Client: A phenylalanine on one of the target's strands meets all three CDR loops of my nanobody. The target is an SseB protein N-terminal domain-containing protein from Cellulomonadaceae.

Its sequence is: MSFDVFAQRFVGGEPAEAENGVLSELLAPHLMRVESESDFAELHFDDGTADFYGVAEPGTGFMVNHVSGQLAWELFVRMASAGDMALMAPGVPTMIFSEEVRQHLPEGLAEDAVVLSSGADILRTFANA

The starting nanobody is: EVQLLESGGGEVQPGGSLRLSCAASGFTSSFDFGSWYRQAPGKQREWVSHISLSGKTLYAESVKGRFTISRDNAKNTLYLQMSSLRAEDTAVYYCARLFKEGKPNQQVWGQGTLVTVKP

Predicted structure:
Amino acid sequence: MSFDVFAQRFVGGEPAEAENGVLSELLAPHLMRVESESDFAELHFDDGTADFYGVAEPGTGFMVNHVSGQLAWELFVRMASAGDMALMAPGVPTMIFSEEVRQHLPEGLAEDAVVLSSGADILRTFANA
Amino acid sequence: EVQLLESGGGEVQPGGSLRLSCAASGFTSSFDFGSWYRQAPGKQREWVSHISLSGKTLYAESVKGRFTISRDNAKNTLYLQMSSLRAEDTAVYYCARLFKEGKPNQQVWGQGTLVTVKP
């Protein structure tokens, strides 16, 4: 069973764009297959793979699913941190990676947002859901 | 309580078009992410398309170029315009919306609408 996990930056409670260059550089070592028409990439890690949507401009938002292993989640933490992005998925609180980001979230998302620091934290959050 | 009502399914010839709608009721102040999924007989439910809070659209490879997701925020309605339909598109189509209602993020599902593409 896979989860669909959505990433989005917010400023002043509204969707905003993060810098694409930094995010694309983080993705680059992991790209195994890119399908430009679908804005899709299959990512490779020593311990698994992930499906990544939004590869052309990840700073505008992205979605991941079919994630296996742990290393993919460490990548997604690094990306969300670099982009000041929130990660959102069904059944879990909104995940952010610095307390400063909370003030930028829409009111409905900010109240129960949790600050995490690692891929293990993300996995623990899913397990406790 | 948020409820999703899908409509627009039916029978269609190969190469035909259908437009699915998903109206939300009971909507609160939380903004949502909208998605379409489908489930063919005997298969697992699969993701079809997604529209983000900012309006960015994403599609599964199998439907890219043939399906278009859109949203009308004034009507709280999510759409899936399907064209160039093929027999393998036959499935029950579900809308799902990720909502925030004072609890952890919730994904709400519609009951589904059947699309049959005749052989």
């Amino acid at each position: 069973m896979s989860f669909d996990v959505f990433a989005q930056r917010f400023v002043g409670g509204e969707p905003a764009e993060a810098e694409n260059g930094v995010l694309s550089e983080l993705l680059a070592p992991h790209l195994m297959r890119v399908e430009s028409e679908s804005d899709f990439a299959e990512l490779h890690f020593d311990d698994g793979t992930a499906d990544f949507y939004g590869v052309a401009e990840p700073g505008t938002g992205f979605m991941v699913n079919h994630v296996s292993g742990q290393l993919a989640w460490e990548l997604f933490v690094r990306m969300a941190s670099a982009g000041d992005m929130a990660l959102m998925a069904p059944g879990v609180p909104t995940m952010i990676f610095s307390e400063e980001v909370r003030q930028h979230l829409p009111e409905g998302l900010a109240e129960d947002a949790v600050v995490l620091s690692s891929g293990a934290d993300i996995l623990r959050t899913f397990a406790n859901a | 309580e948020v409820q999703l009502l899908e409509s627009g399914g039916g029978e269609v010839q190969p190469g035909g078009s259908l437009r699915l709608s998903c109206a939300a009721s009971g909507f609160t102040s939380s903004f949502d992410f909208g998605s379409w999924y489908r489930q063919a007989p005997g298969k697992q439910r699969e993701w079809v398309s997604h529209i983000s809070l900012s309006g960015k659209t994403l599609y599964a490879e199998s439907v890219k170029g043939r399906f278009t997701i859109s949203r009308d925020n004034a009507k709280n309605t999510l759409y899936l315009q399907m064209s160039s339909l093929r027999a393998e598109d036959t499935a029950v189509y579900y809308c799902a919306r990720l909502f925030k209602e004072g609890k952890p993020n919730q994904q709400v599902w519609g009951q589904g609408t059947l699309v049959t593409v005749k052989p």

What surrounds that phenylalanine?

Consultant: That is target F6, touched by binder F33, H50 and L98. CDR2 also reaches target F10, P15 and T60, while CDR3 covers target M88 through V92. Numbering is sequential along each chain, with no antibody scheme. All structures and binding outcomes here are computed, not measured.

Client: What happens with binder mutations F33->W and K56->Y?

Consultant: Predicted affinity decreases sharply. F33 in CDR1 rests against target F6 and M88, while K56 in CDR2 hydrogen-bonds to target T60 and the backbone of E57 and G61. Bulkier rings may fit neither spot, but the mutant has no reliable pose to inspect.

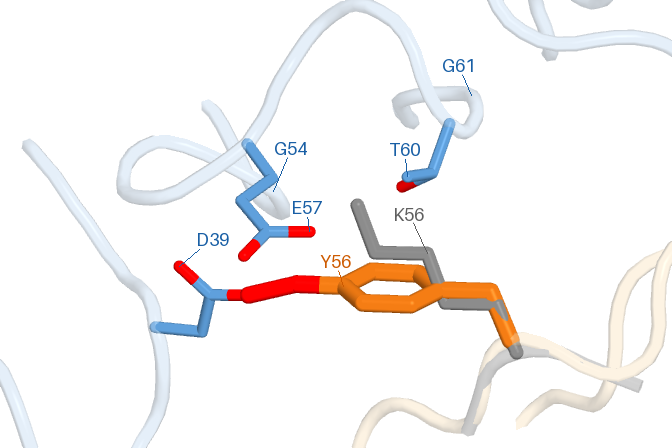
K56->Y near target E57, T60 and G61, with the old side chain gray, the new one orange and target residues blue. In every panel, a dashed line is a polar contact in that particular model; the text counts only contacts that most of the models share.

Client: And S52->Y with N105->P?

Consultant: Predicted affinity decreases. Binder S52 only grazes target Q8, but N105 in CDR3 hydrogen-bonds with target G91, V92 and T94. Proline lacks both the backbone NH and the side-chain amide, a plausible cost, although the mutant's placement is uncertain.

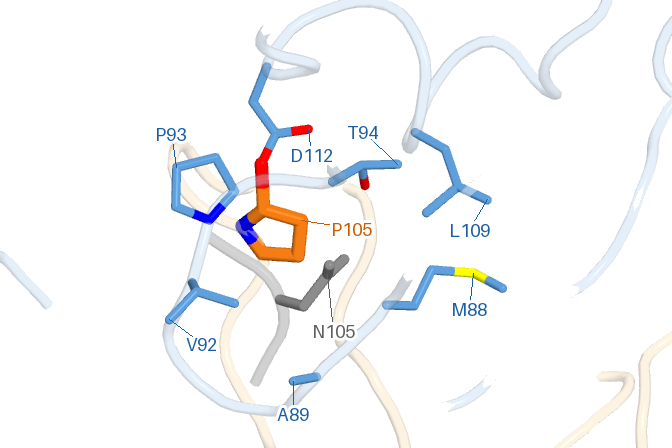
N105->P near target V92, P93 and T94.

Client: How about S30->T, K56->Q and Q107->F?

Consultant: Together they decrease predicted affinity. Binder S30 brushes target G108, and binder Q107 lies against target P90. Neutral glutamine may suit the target's backbone oxygens less well than K56 does, but the new contacts cannot be assigned.

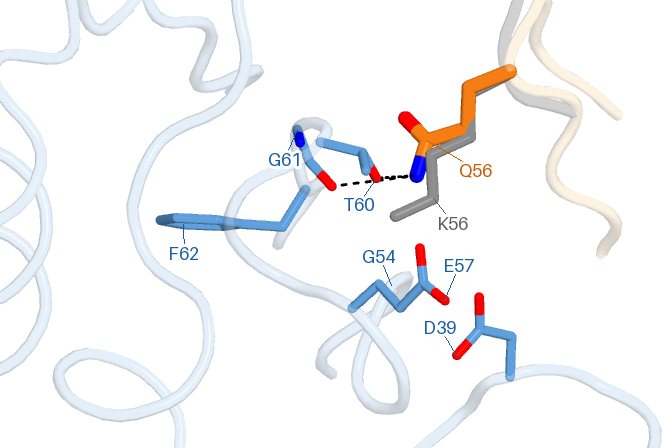
K56->Q beside target E57, T60 and G61.

Client: What do H50->P and L58->I do in CDR2?

Consultant: They bring a large decrease in predicted affinity. H50 touches target F6, and L58 touches target D39 and Y53. No dependable pose emerges; losing the histidine ring, straining the backbone or moving the leucine's branch could each contribute.

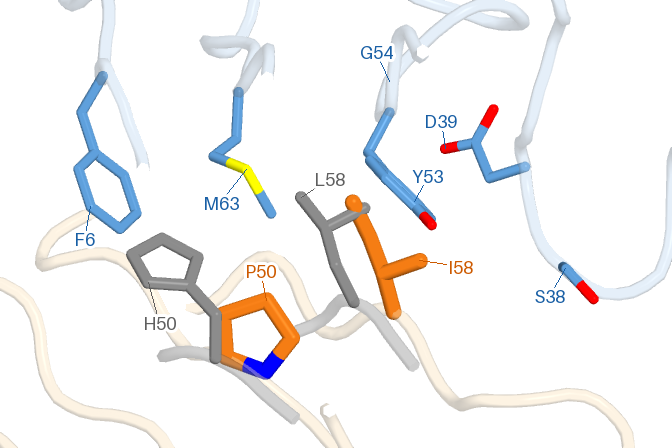
L58->I and H50->P with target F6, D39 and Y53.

Client: What about S35->D with S54->R?

Consultant: Predicted affinity falls steeply. Binder S35 skims target F6, and binder S54 sits against target P15. Larger, charged groups may be awkward beside these nonpolar rings, though the mutant's arrangement is unresolved.

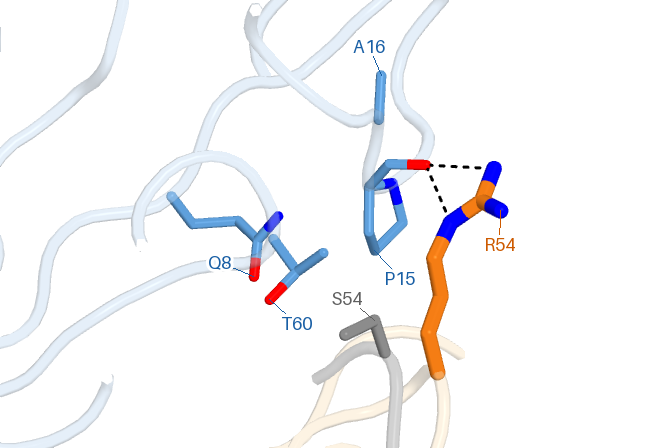
S54->R near target Q8 and P15.

Client: And K56->H plus N105->D?

Consultant: Again, predicted affinity decreases greatly. Histidine has less reach than lysine toward the target's E57 to G61 stretch, and aspartate cannot donate the side-chain hydrogen bonds that asparagine can offer near target V92. Without a trustworthy pose, both explanations are tentative.

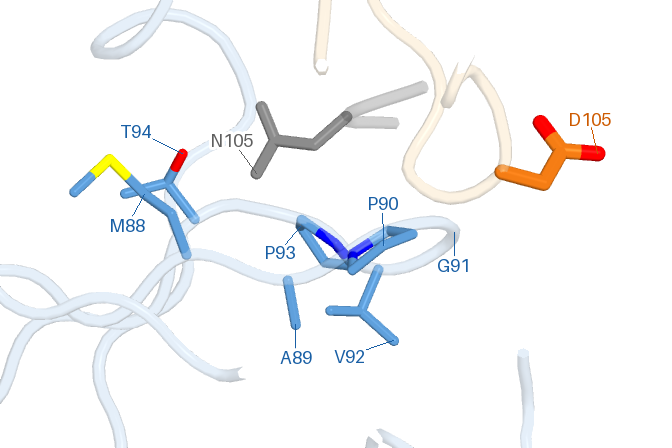
N105->D near target G91, V92 and T94, with the mutant laid onto the earlier design's pose.

Client: How does S54->G with E101->L fare?

Consultant: Predicted affinity increases, making this the best design so far. G54 only brushes target Q8 and P15, where serine leans on P15. Binder position 101, in CDR3, has no steady contact before or after, and binder E61 loses its salt bridge to target R33. These contacts do not explain the gain.

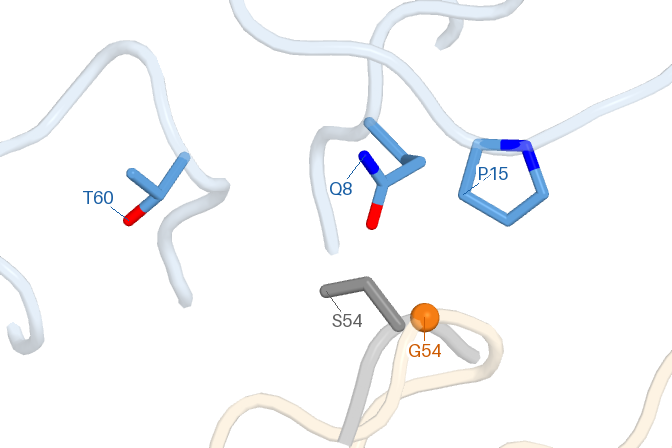
S54->G beside target Q8, P15 and T60.

Client: On that design, what about S30->N and Q107->P?

Consultant: There is a large decrease in predicted affinity. Binder position 30 loses its faint touch on target G108. P107 still meets target P90, but binder L98 leaves target M88 and A89, and binder K100 leaves target L109. Proline may be bending CDR3 away from this hydrophobic patch.

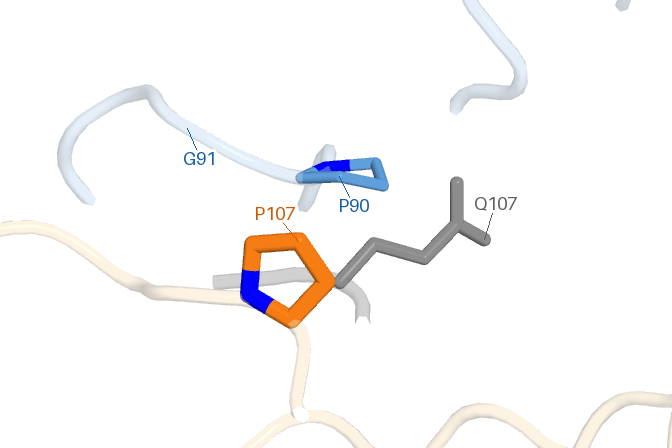
Q107->P beside target P90 and G91.

Client: And L53->I with K103->P?

Consultant: This pair increases predicted affinity, and both are kept. I53 in CDR2 retains target F10 and P15 and adds Q8. P103 in CDR3 lightly touches target P93 as well as D112, which the lysine also grazes. A snugger isoleucine or a stiffer loop could be responsible.

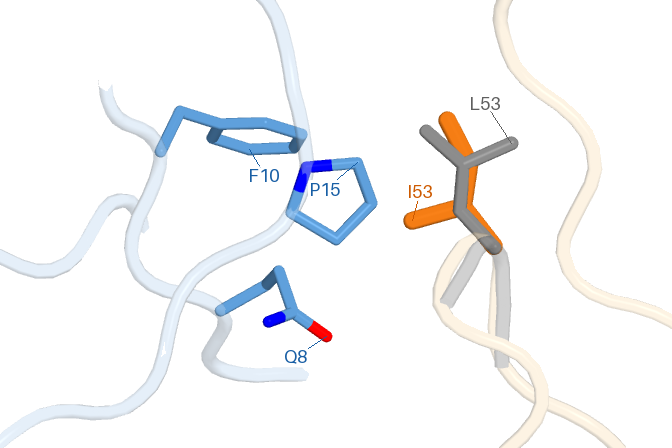
L53->I among target Q8, F10 and P15.

Client: What follows from I53->L, Y59->L and K100->P?

Consultant: Predicted affinity drops sharply. Restoring leucine at binder position 53 loses target P15, while position 59 still just skims target S38. P100 keeps target L109 but gives up the lysine's salt bridge to target D112. Binder S30 also loses a hydrogen bond to the backbone of target E107. No single mutation can be blamed.

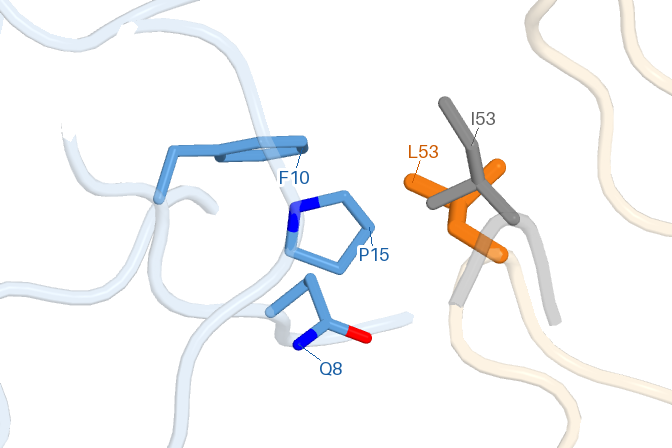
I53->L among target Q8, F10 and P15.

Client: How about F33->Y, K56->Y and L58->R?

Consultant: The decrease in predicted affinity is large. These replace the binder's contacts with target F6 and M88, the T60 loop, and D39 and Y53, respectively. Arginine might seem a partner for target D39, but no credible pose supports that pairing.

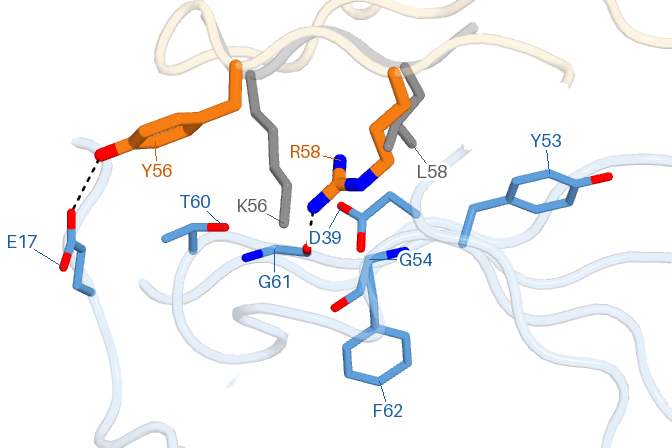
L58->R and K56->Y near target D39, Y53 and T60.

Client: What about K100->P, G102->S and Q107->E, all in CDR3?

Consultant: Predicted affinity increases, and all three carry forward. Binder E107 keeps target P90 and adds a hydrogen bond to the backbone of target G91. P100 and S102 trade contact with target D112 for light touches around G108, so that salt bridge appears dispensable here. The pose shifts, moving binder F33 from target F6 to F10 and settling binder Y37 against target D4.

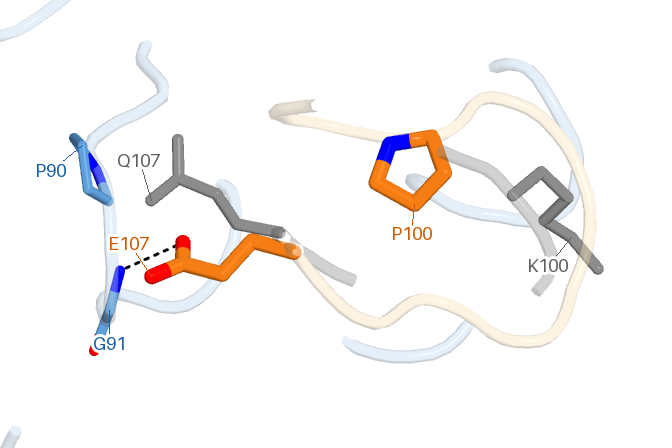
K100->P and Q107->E with target P90 and G91, the old binder laid onto the new pose.

Client: And L101->V with P104->S?

Consultant: They increase predicted affinity, giving a new best design so far. By this stage binder L101 touches target P106 and L109 and shares a backbone hydrogen bond with target G108. Valine keeps all but L109, and position 104 has no lasting contact either way. Binder F33 gains target M88, so the benefit may be indirect.

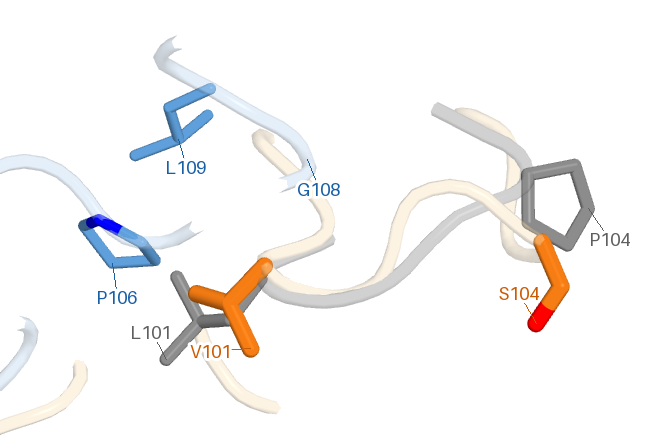
L101->V and P104->S with target P106, G108 and L109.

Client: What do F33->V, K56->I and V101->K do?

Consultant: Predicted affinity decreases steeply. Valine removes the ring that meets target F10 and M88, isoleucine cannot make K56's side-chain hydrogen bonds, and lysine puts a charge where V101 meets target P106. Any could matter, as the mutant cannot be placed reliably.

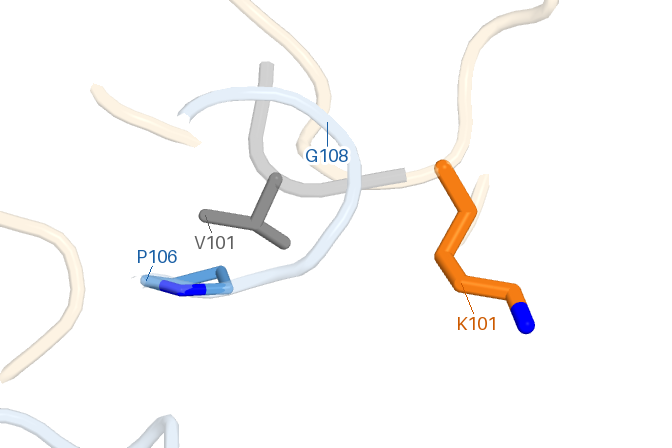
V101->K near target P106 and G108, with the mutant laid onto the earlier design's pose.

Client: How does P100->L with E107->Y fare?

Consultant: It decreases predicted affinity. L100 reaches target M88 and L109, and Y107 keeps target P90 while exchanging the hydrogen bond to target G91 for one to D4. However, the pose shifts: binder F33 swaps target F10 for F6, and binder E61 loses its re-formed salt bridge to target R33. The rearrangement may cost more than the new contacts supply.

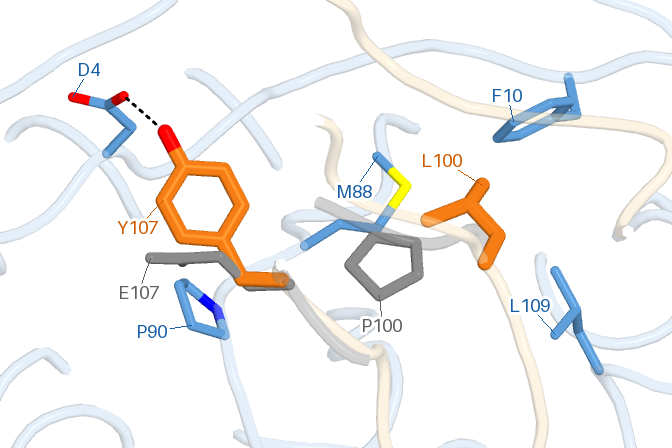
E107->Y and P100->L with target D4, M88, P90 and L109, the old binder laid onto the new pose.

Client: And S35->R with F99->L?

Consultant: Predicted affinity decreases greatly. Binder R35 contacts target F6 and forms a salt bridge with target D4. But F99 in CDR3 spans target F6, M88, A89 and P90 in the best design so far, whereas leucine holds none of them in the shifted pose. Losing the ring probably matters, though arginine could also force the shift.

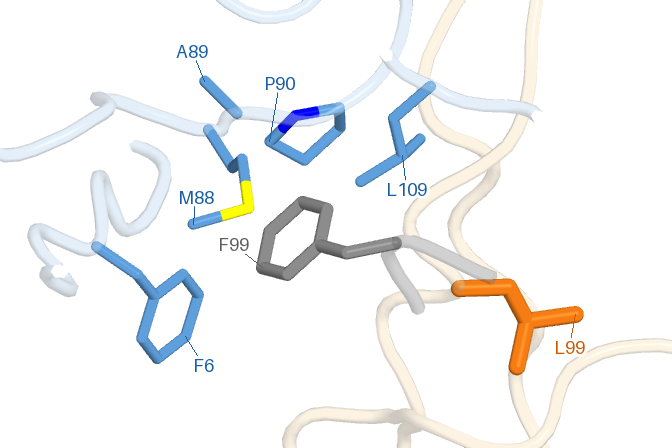
F99->L near target F6, M88, A89 and P90.

Client: Which design is best overall?

Consultant: The one carrying L53->I, S54->G, K100->P, E101->V, G102->S, K103->P, P104->S and Q107->E. Its predicted affinity is far above the start's, and its interface is modelled with confidence.

Its sequence is: EVQLLESGGGEVQPGGSLRLSCAASGFTSSFDFGSWYRQAPGKQREWVSHISIGGKTLYAESVKGRFTISRDNAKNTLYLQMSSLRAEDTAVYYCARLFPVSPSNQEVWGQGTLVTVKP

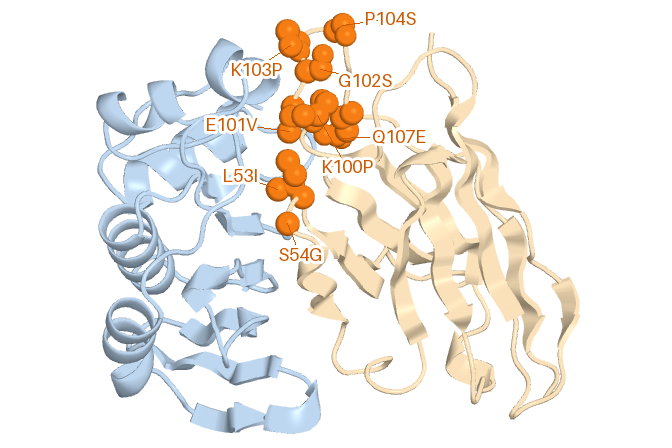
The whole final complex, with the target pale blue, the binder pale orange and side chains that differ from the start as orange spheres.

Client: So what does this target want from a binder?

Consultant: The predictions favor hydrophobic cover across its strands and neighboring prolines. That means aromatic binder F99 over target F6, M88 and P90, binder F33 on target F10 and M88, and branched binder I53 beside target F10 and P15. Binder H50 adds a ring against target F6, while binder W47 and L58 cover target Y53.

They also favor hydrogen bonds to the target's backbone: from binder K56's long amine-tipped side chain to E57 and G61, from binder V101's backbone to G108, and from binder E107 to G91. Small residues appear to suit binder positions 35 and 54.

Avoid replacing binder K56, F33, L58 or F99, adding charge at 35, or putting proline at 50, 105 or 107. Aromatics at 107 also accompany decreases in predicted affinity. Every mutant combines mutations, so each of these preferences is an inference.